Nanobody edits against an MmcQ/YjbR family DNA-binding protein from Nocardia neocaledoniensis

Target: MEVTGEDVRAVVASLAETVEQFAWGMPIFKVAGKLFLTLPEEETSMAVRCPIIDRDELVLAEPAKFWIADHEANNPWVRVRLAALDDREELTAIVTDSWRLAAPRALLEDAGS

Starting nanobody (both chains are numbered sequentially): QVQLVETGGGLVQAGGSLRLSCAASGSIYRLNGIGWFRQAPGKEREFVATIILVPNSAYYADSVKGRFTISRDNGKNMVYLQMHSLKPEDTAIYYCAAVESMVLKLPRFYDYWGQGTQVTVSS

Backbone model:
Amino acid sequence: MEVTGEDVRAVVASLAETVEQFAWGMPIFKVAGKLFLTLPEEETSMAVRCPIIDRDELVLAEPAKFWIADHEANNPWVRVRLAALDDREELTAIVTDSWRLAAPRALLEDAGS
Amino acid sequence: QVQLVETGGGLVQAGGSLRLSCAASGSIYRLNGIGWFRQAPGKEREFVATIILVPNSAYYADSVKGRFTISRDNGKNMVYLQMHSLKPEDTAIYYCAAVESMVLKLPRFYDYWGQGTQVTVSS
């Protein structure tokens, strides 16, 4: 089954302290007030937090799935083509990683205990 | 930093079962997942299974689906790999590994590694 924006929302709903809002003409998602995911382009892709070193390796390894938006070259974000993901488990890993990068440490310690 | 210690390896006859344990300690809040890789003689290290710690979701290599189960002890940093219906082809050193990033199946993205435990399946 092709991964969709509904699947993204399902994963976000399973994560603590998340809120969906609408900004810049698109759905955006925050954890404890910090942006960690956006659904641009009619929800065919998403933008997530990703350290630049990891992002650059991902784009080289799987360019069908990941790319860098022109205005985000020096920012730790990666773009993801939802239809190119293998399954919902891969989606879960990507969304959760971005949530962890944005979440306050106290929240991460509670979730991991 | 995160430390991983495996236990549970050994010798077992084909068709048998083993349970591997991985005790994780340190900065667990940094981790996206904890899982298992294995390396047979003369082969590259290969993905076996990983659990994403939140929301506690499990992922498996095709070769072990239906035979192996990865699980996590609630409130503790223990990850288990229950192996059933073992085959001689499952013979390998099994490594517990932990990942901070979003990539679950490629060993070069895993940040922390245990020392490994030998699993030998005899016919």

All structures and binding effects here are computed rather than measured, and may be mistaken.

1. The binder's R30, in CDR1, only grazes target R100. Would R30E hurt binding relative to the parent sequence, the best design so far? Result: Yes, it is predicted to hurt badly. The mutant has no reliable pose. Charge reversal may be responsible, but so slight a contact does not explain the loss.

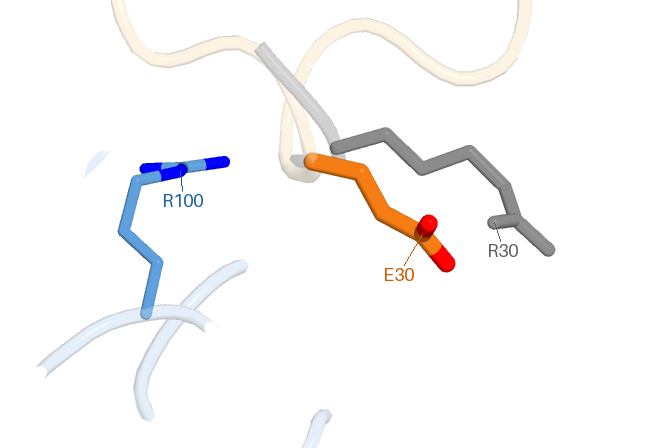
R30E overlaid on the parent's pose near target R100, with the old side chain gray, the new one orange and target residues blue. These views use one predicted model apiece and draw its polar contacts as dashes; only those that persist from model to model count as bonds in the text.

2. The binder's Y29, in CDR1, lies against target R105, L108 and E109, and its backbone hydrogen-bonds to target R100. Does Y29D leave binding increased, decreased or unchanged? Result: Greatly decreased, by prediction. No dependable pose emerges. Aspartate probably cannot replace the ring's broad surface, and may be repelled by E109.

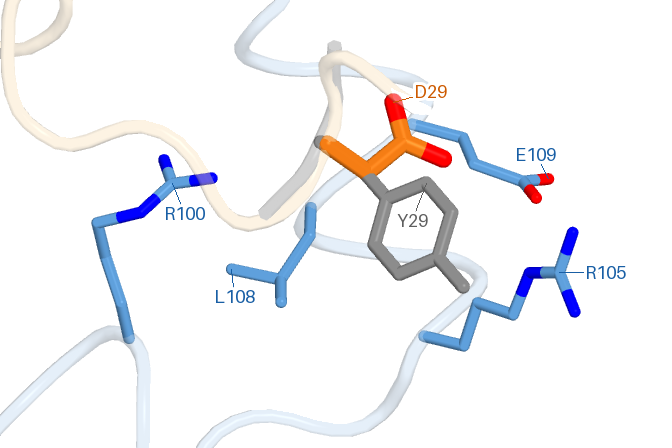
Y29D overlaid on the parent's pose, with target R100, R105, L108 and E109.

3. The binder's M102, in CDR3, nestles among target C50, L58, F66, I94 and D97. If M102S is introduced, is binding predicted to drop? Result: Yes, sharply. The mutant cannot be placed with confidence. Small, polar serine likely leaves this mostly hydrophobic pocket unfilled.

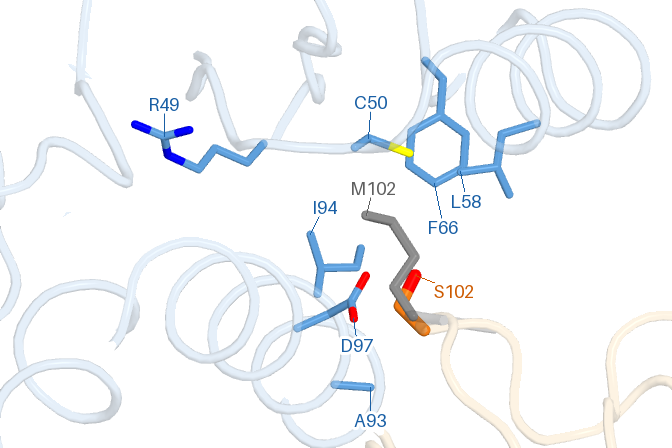
M102S with target C50, L58, F66, I94 and D97.

4. The binder's L31, in CDR1, hydrogen-bonds through its backbone to target R100. Does L31W give the target a stronger partner? Result: No, a weaker one is predicted. The backbone bond survives, but binder N32 loses its packing against R100. The bulky ring may disturb the loop without adding contact.

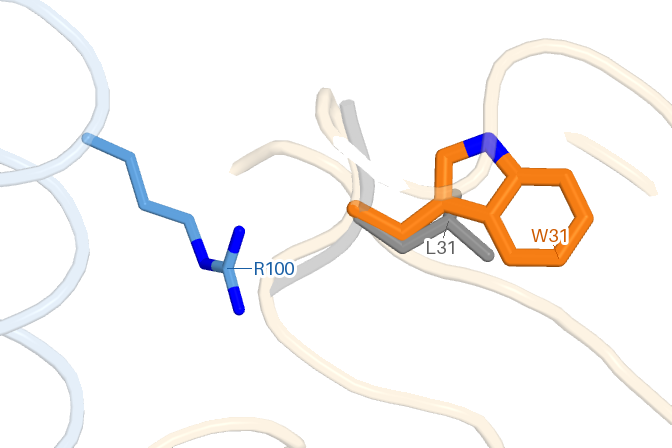
L31W beside target R100.

5. The binder's P55, in CDR2, rests on target T92. Would P55L hurt binding? Result: No, it is predicted to help, and this mutant becomes the parent sequence. L55 reaches target S14, L15 and T96. Binder V54 gives up its backbone hydrogen bond to T96 but now packs against T96 and W99. The longer nonpolar side chain probably covers this patch better than proline.

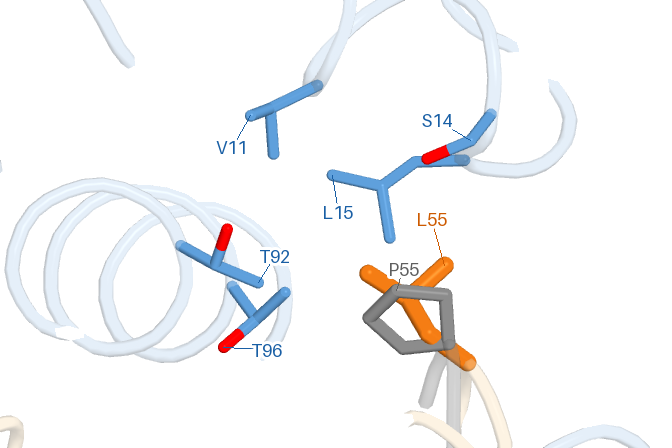
P55L with target S14, L15, T92 and T96.

6. The binder's E100, in CDR3, just brushes target D97. Is binding increased, decreased or unchanged by E100S? Result: Increased, by prediction, so the parent sequence now carries both P55L and E100S. The backbone of S100 hydrogen-bonds to target R100, which loses its bonds to binder Y29 and L31 and its packing with N32. Removing a negative charge near D97, or simply making room, may outweigh those losses.

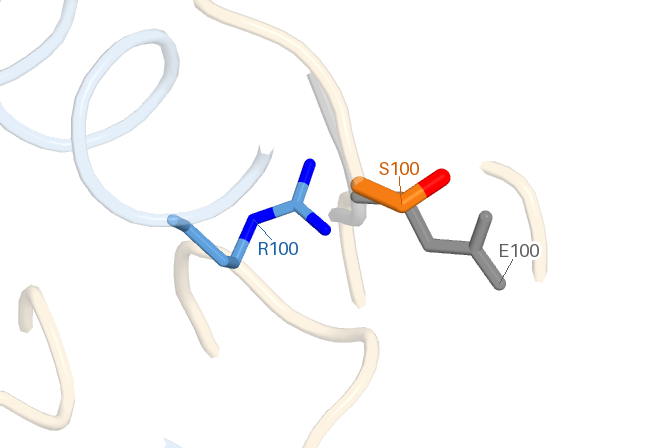
E100S beside target R100.

7. The binder's V54, in CDR2, contacts target L15, T96, W99 and A111. With V54I, is binding predicted to drop? Result: No, it is predicted to stay about level, and the parent sequence is kept. I54 retains these contacts except L15. The extra carbon appears to fit without adding anything useful.

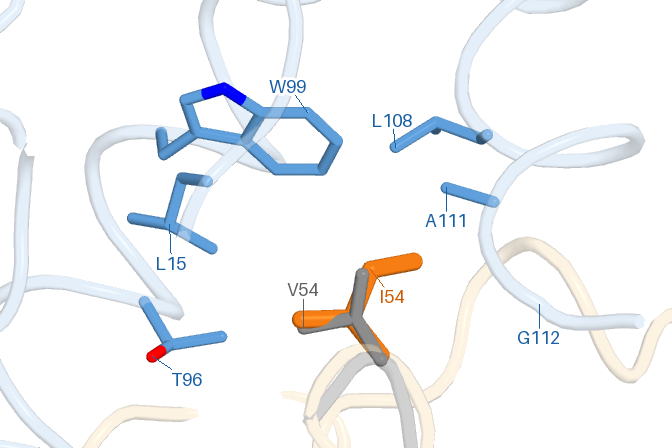
V54I with target L15, T96, W99 and A111.

8. The binder's L104, in CDR3, sits against target A93. Does L104T make a stronger partner than the parent sequence? Result: No, a roughly equivalent one is predicted, so the edit is not kept. T104 hardly reaches A93, while binder N32 regains its packing on target R100. Close contact with A93 seems dispensable at this position.

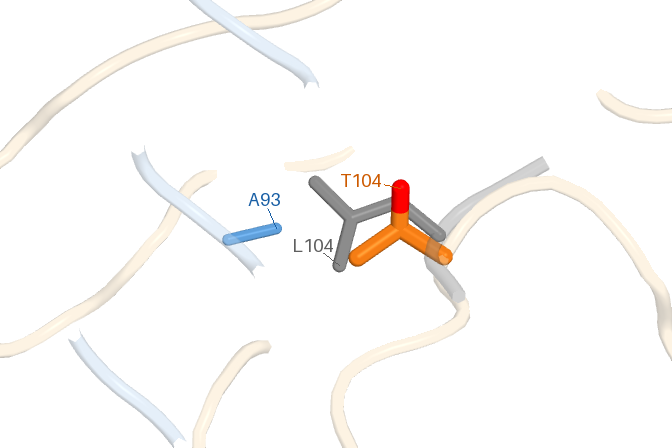
L104T beside target A93.

9. The binder's Y29 still lies along target R105, L108 and E109. Would Y29W hurt binding? Result: No, little effect is predicted, and tyrosine stays. W29 covers the same residues, although the salt bridge from binder K105 to target D87 disappears. One large aromatic ring can apparently stand in for another.

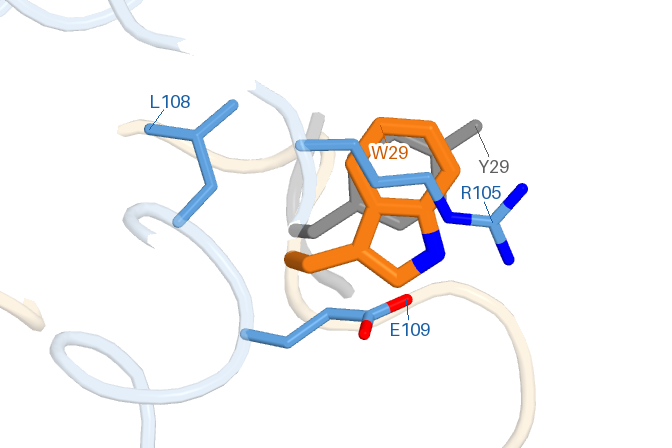
Y29W with target R105, L108 and E109.

10. The binder's S100 makes a backbone hydrogen bond to target R100. Does S100W leave binding increased, decreased or unchanged? Result: Predicted binding is greatly decreased. The bond persists, so the contacts do not explain the fall. Tryptophan may be too bulky for a site where serine also does better than glutamate.

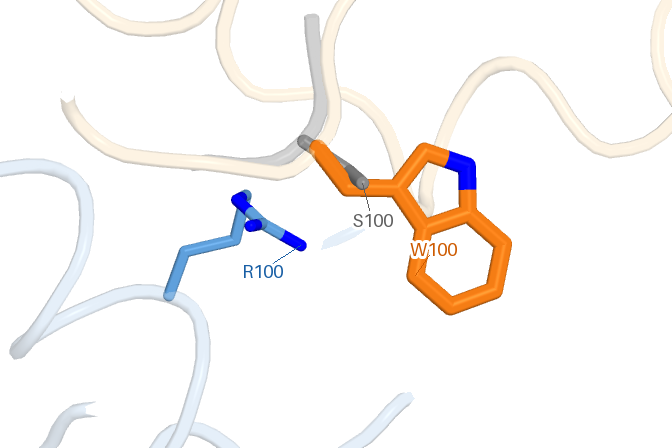
S100W beside target R100.

11. The binder's L104 leans on target A93. Suppose L104E is introduced: is binding predicted to drop? Result: Yes, steeply. No trustworthy pose is found. Since threonine is tolerated, the likely problem is placing a negative charge in the interface, rather than losing leucine's contact.

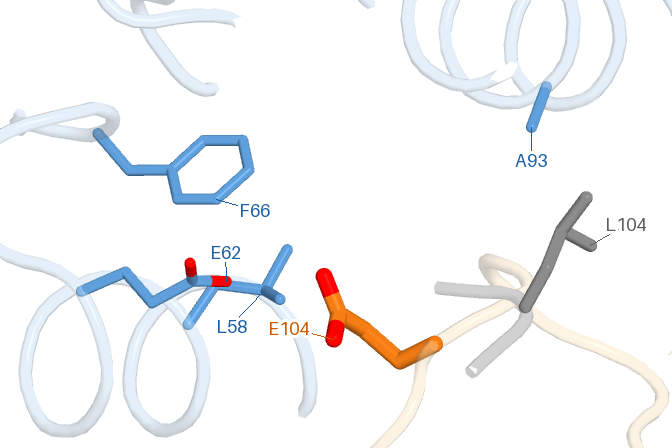
L104E with target L58, E62, F66 and A93.

12. The ring of binder Y29 spans target R105, L108 and E109. Does Y29K give the target a stronger partner? Result: No, a far weaker one is predicted. K29 touches only E109, and binder V54 loses target A111. Any attraction between lysine and glutamate seems a poor substitute for the ring's packing.

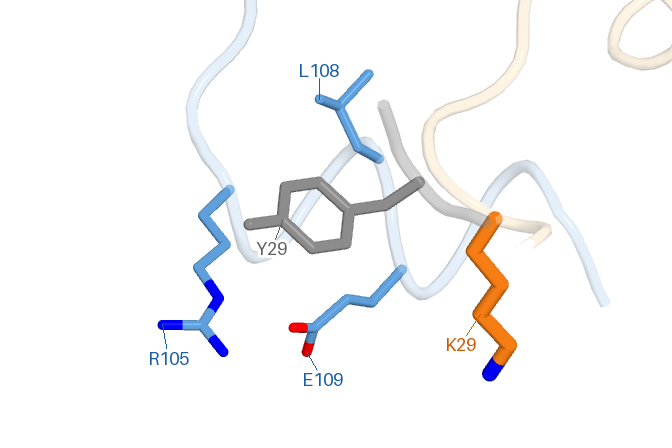
Y29K with target R105, L108 and E109.

13. Would Y29S, at the same binder position against target R105, L108 and E109, hurt binding? Result: Yes, it is predicted to hurt. S29 keeps only E109, and binder R30 comes close to the like-charged target R105. Binder Y59 loses target T92, and binder K105 switches its salt bridge from target D87 to D86. Serine probably offers too little surface to hold the loop in position.

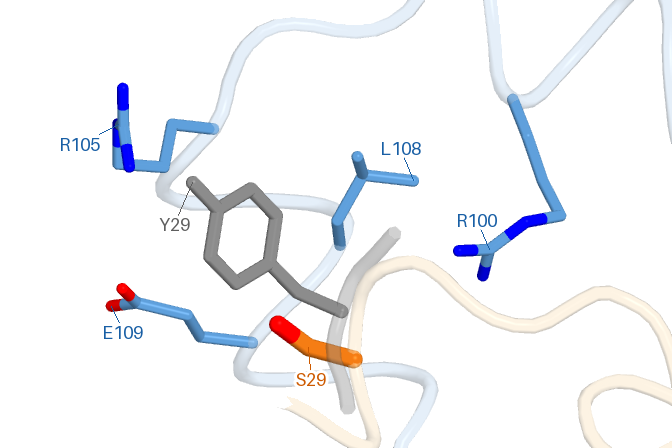
Y29S with target R100, R105, L108 and E109.

14. The binder's V54 fits against target L15, T96, W99 and A111. Is binding increased, decreased or unchanged by V54Q? Result: Essentially unchanged, by prediction, and valine stays. Q54 keeps T96 and W99, while binder R108 gains packing against target E57. As isoleucine is also neutral, contact with T96 and W99 may matter more than the exact side chain.

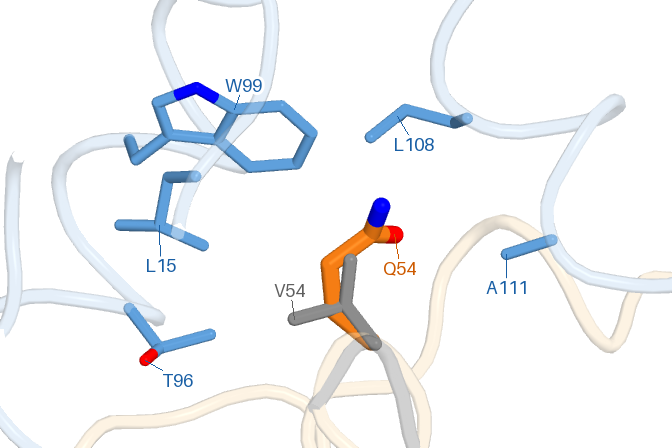
V54Q with target L15, T96, W99 and A111.

15. The binder's L55 lies on target S14 and L15. If L55E is introduced, is binding predicted to drop? Result: Yes, by a wide margin. E55 hydrogen-bonds to S14 and touches target T92, but leaves L15. The new bond probably cannot repay the lost hydrophobic contact and the cost of partly burying a charge.

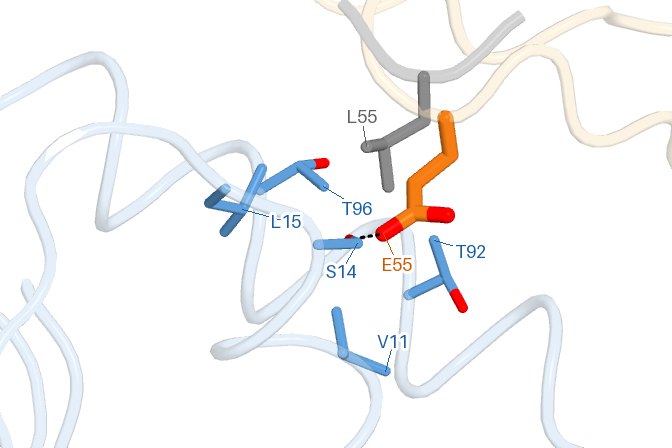
L55E with target S14, L15 and T92.

16. Does Y29V, replacing the binder ring that covers target R105, L108 and E109, make a stronger partner? Result: No, a weaker one is predicted. V29 holds L108 and E109 but misses R105, and binder V54 loses target A111. Being hydrophobic seems insufficient without an aromatic ring's reach.

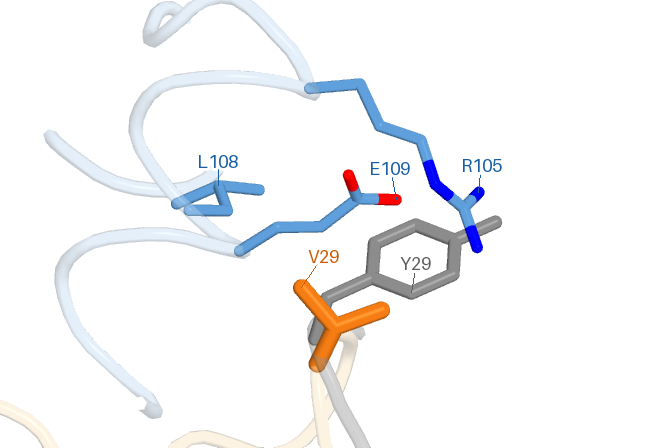
Y29V with target R105, L108 and E109.

17. Binder Y29 remains against target R105, L108 and E109. Would Y29N hurt binding? Result: Yes, it is predicted to hurt severely. N29 only skims target R100, L108 and E109, and binder R30 approaches the positive target R105. Lost ring packing is again the likely cause, although the contacts do not clearly explain why asparagine fares worse than serine.

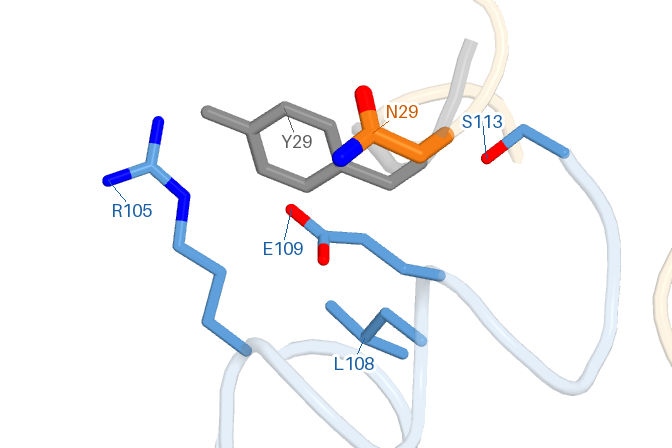
Y29N with target R105, L108 and E109.

The best design overall carries P55L and E100S. It is predicted to bind far better than the starting nanobody, with moderate confidence in the modelled interface.

Final sequence: QVQLVETGGGLVQAGGSLRLSCAASGSIYRLNGIGWFRQAPGKEREFVATIILVLNSAYYADSVKGRFTISRDNGKNMVYLQMHSLKPEDTAIYYCAAVSSMVLKLPRFYDYWGQGTQVTVSS

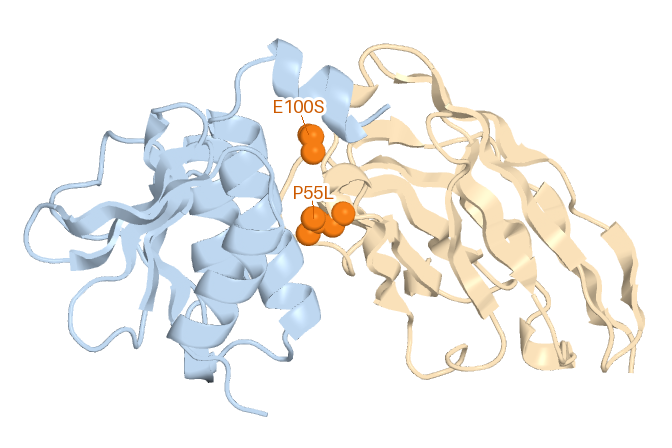
The final complex, with the target pale blue, the binder pale orange and the side chains changed from the start as orange spheres.

What does this target want from a binder? The predictions favor generous packing at binder positions 29, 55 and 102. Position 29 needs a large aromatic, tyrosine or tryptophan, across target R105, L108 and E109. Position 55 prefers leucine to proline or glutamate against target S14 and L15. Position 102 favors methionine in the pocket around target C50, L58, F66 and I94, although serine is the only alternative tested. At binder position 100, small, neutral serine does best, its backbone bonding to target R100.

Binder position 54 accepts valine, isoleucine or glutamine, and position 104 accepts leucine or threonine. The final model also has hydrogen bonds from binder N32 and R72 to the backbone of target A93 and G112, respectively, and salt bridges from binder K105 to target D87 and binder R108 to target E57, none tested by a direct edit. The predictions argue against acidic side chains at binder positions 29, 30, 55, 100 and 104, against tryptophan at 31 or 100, and against giving up the ring at 29.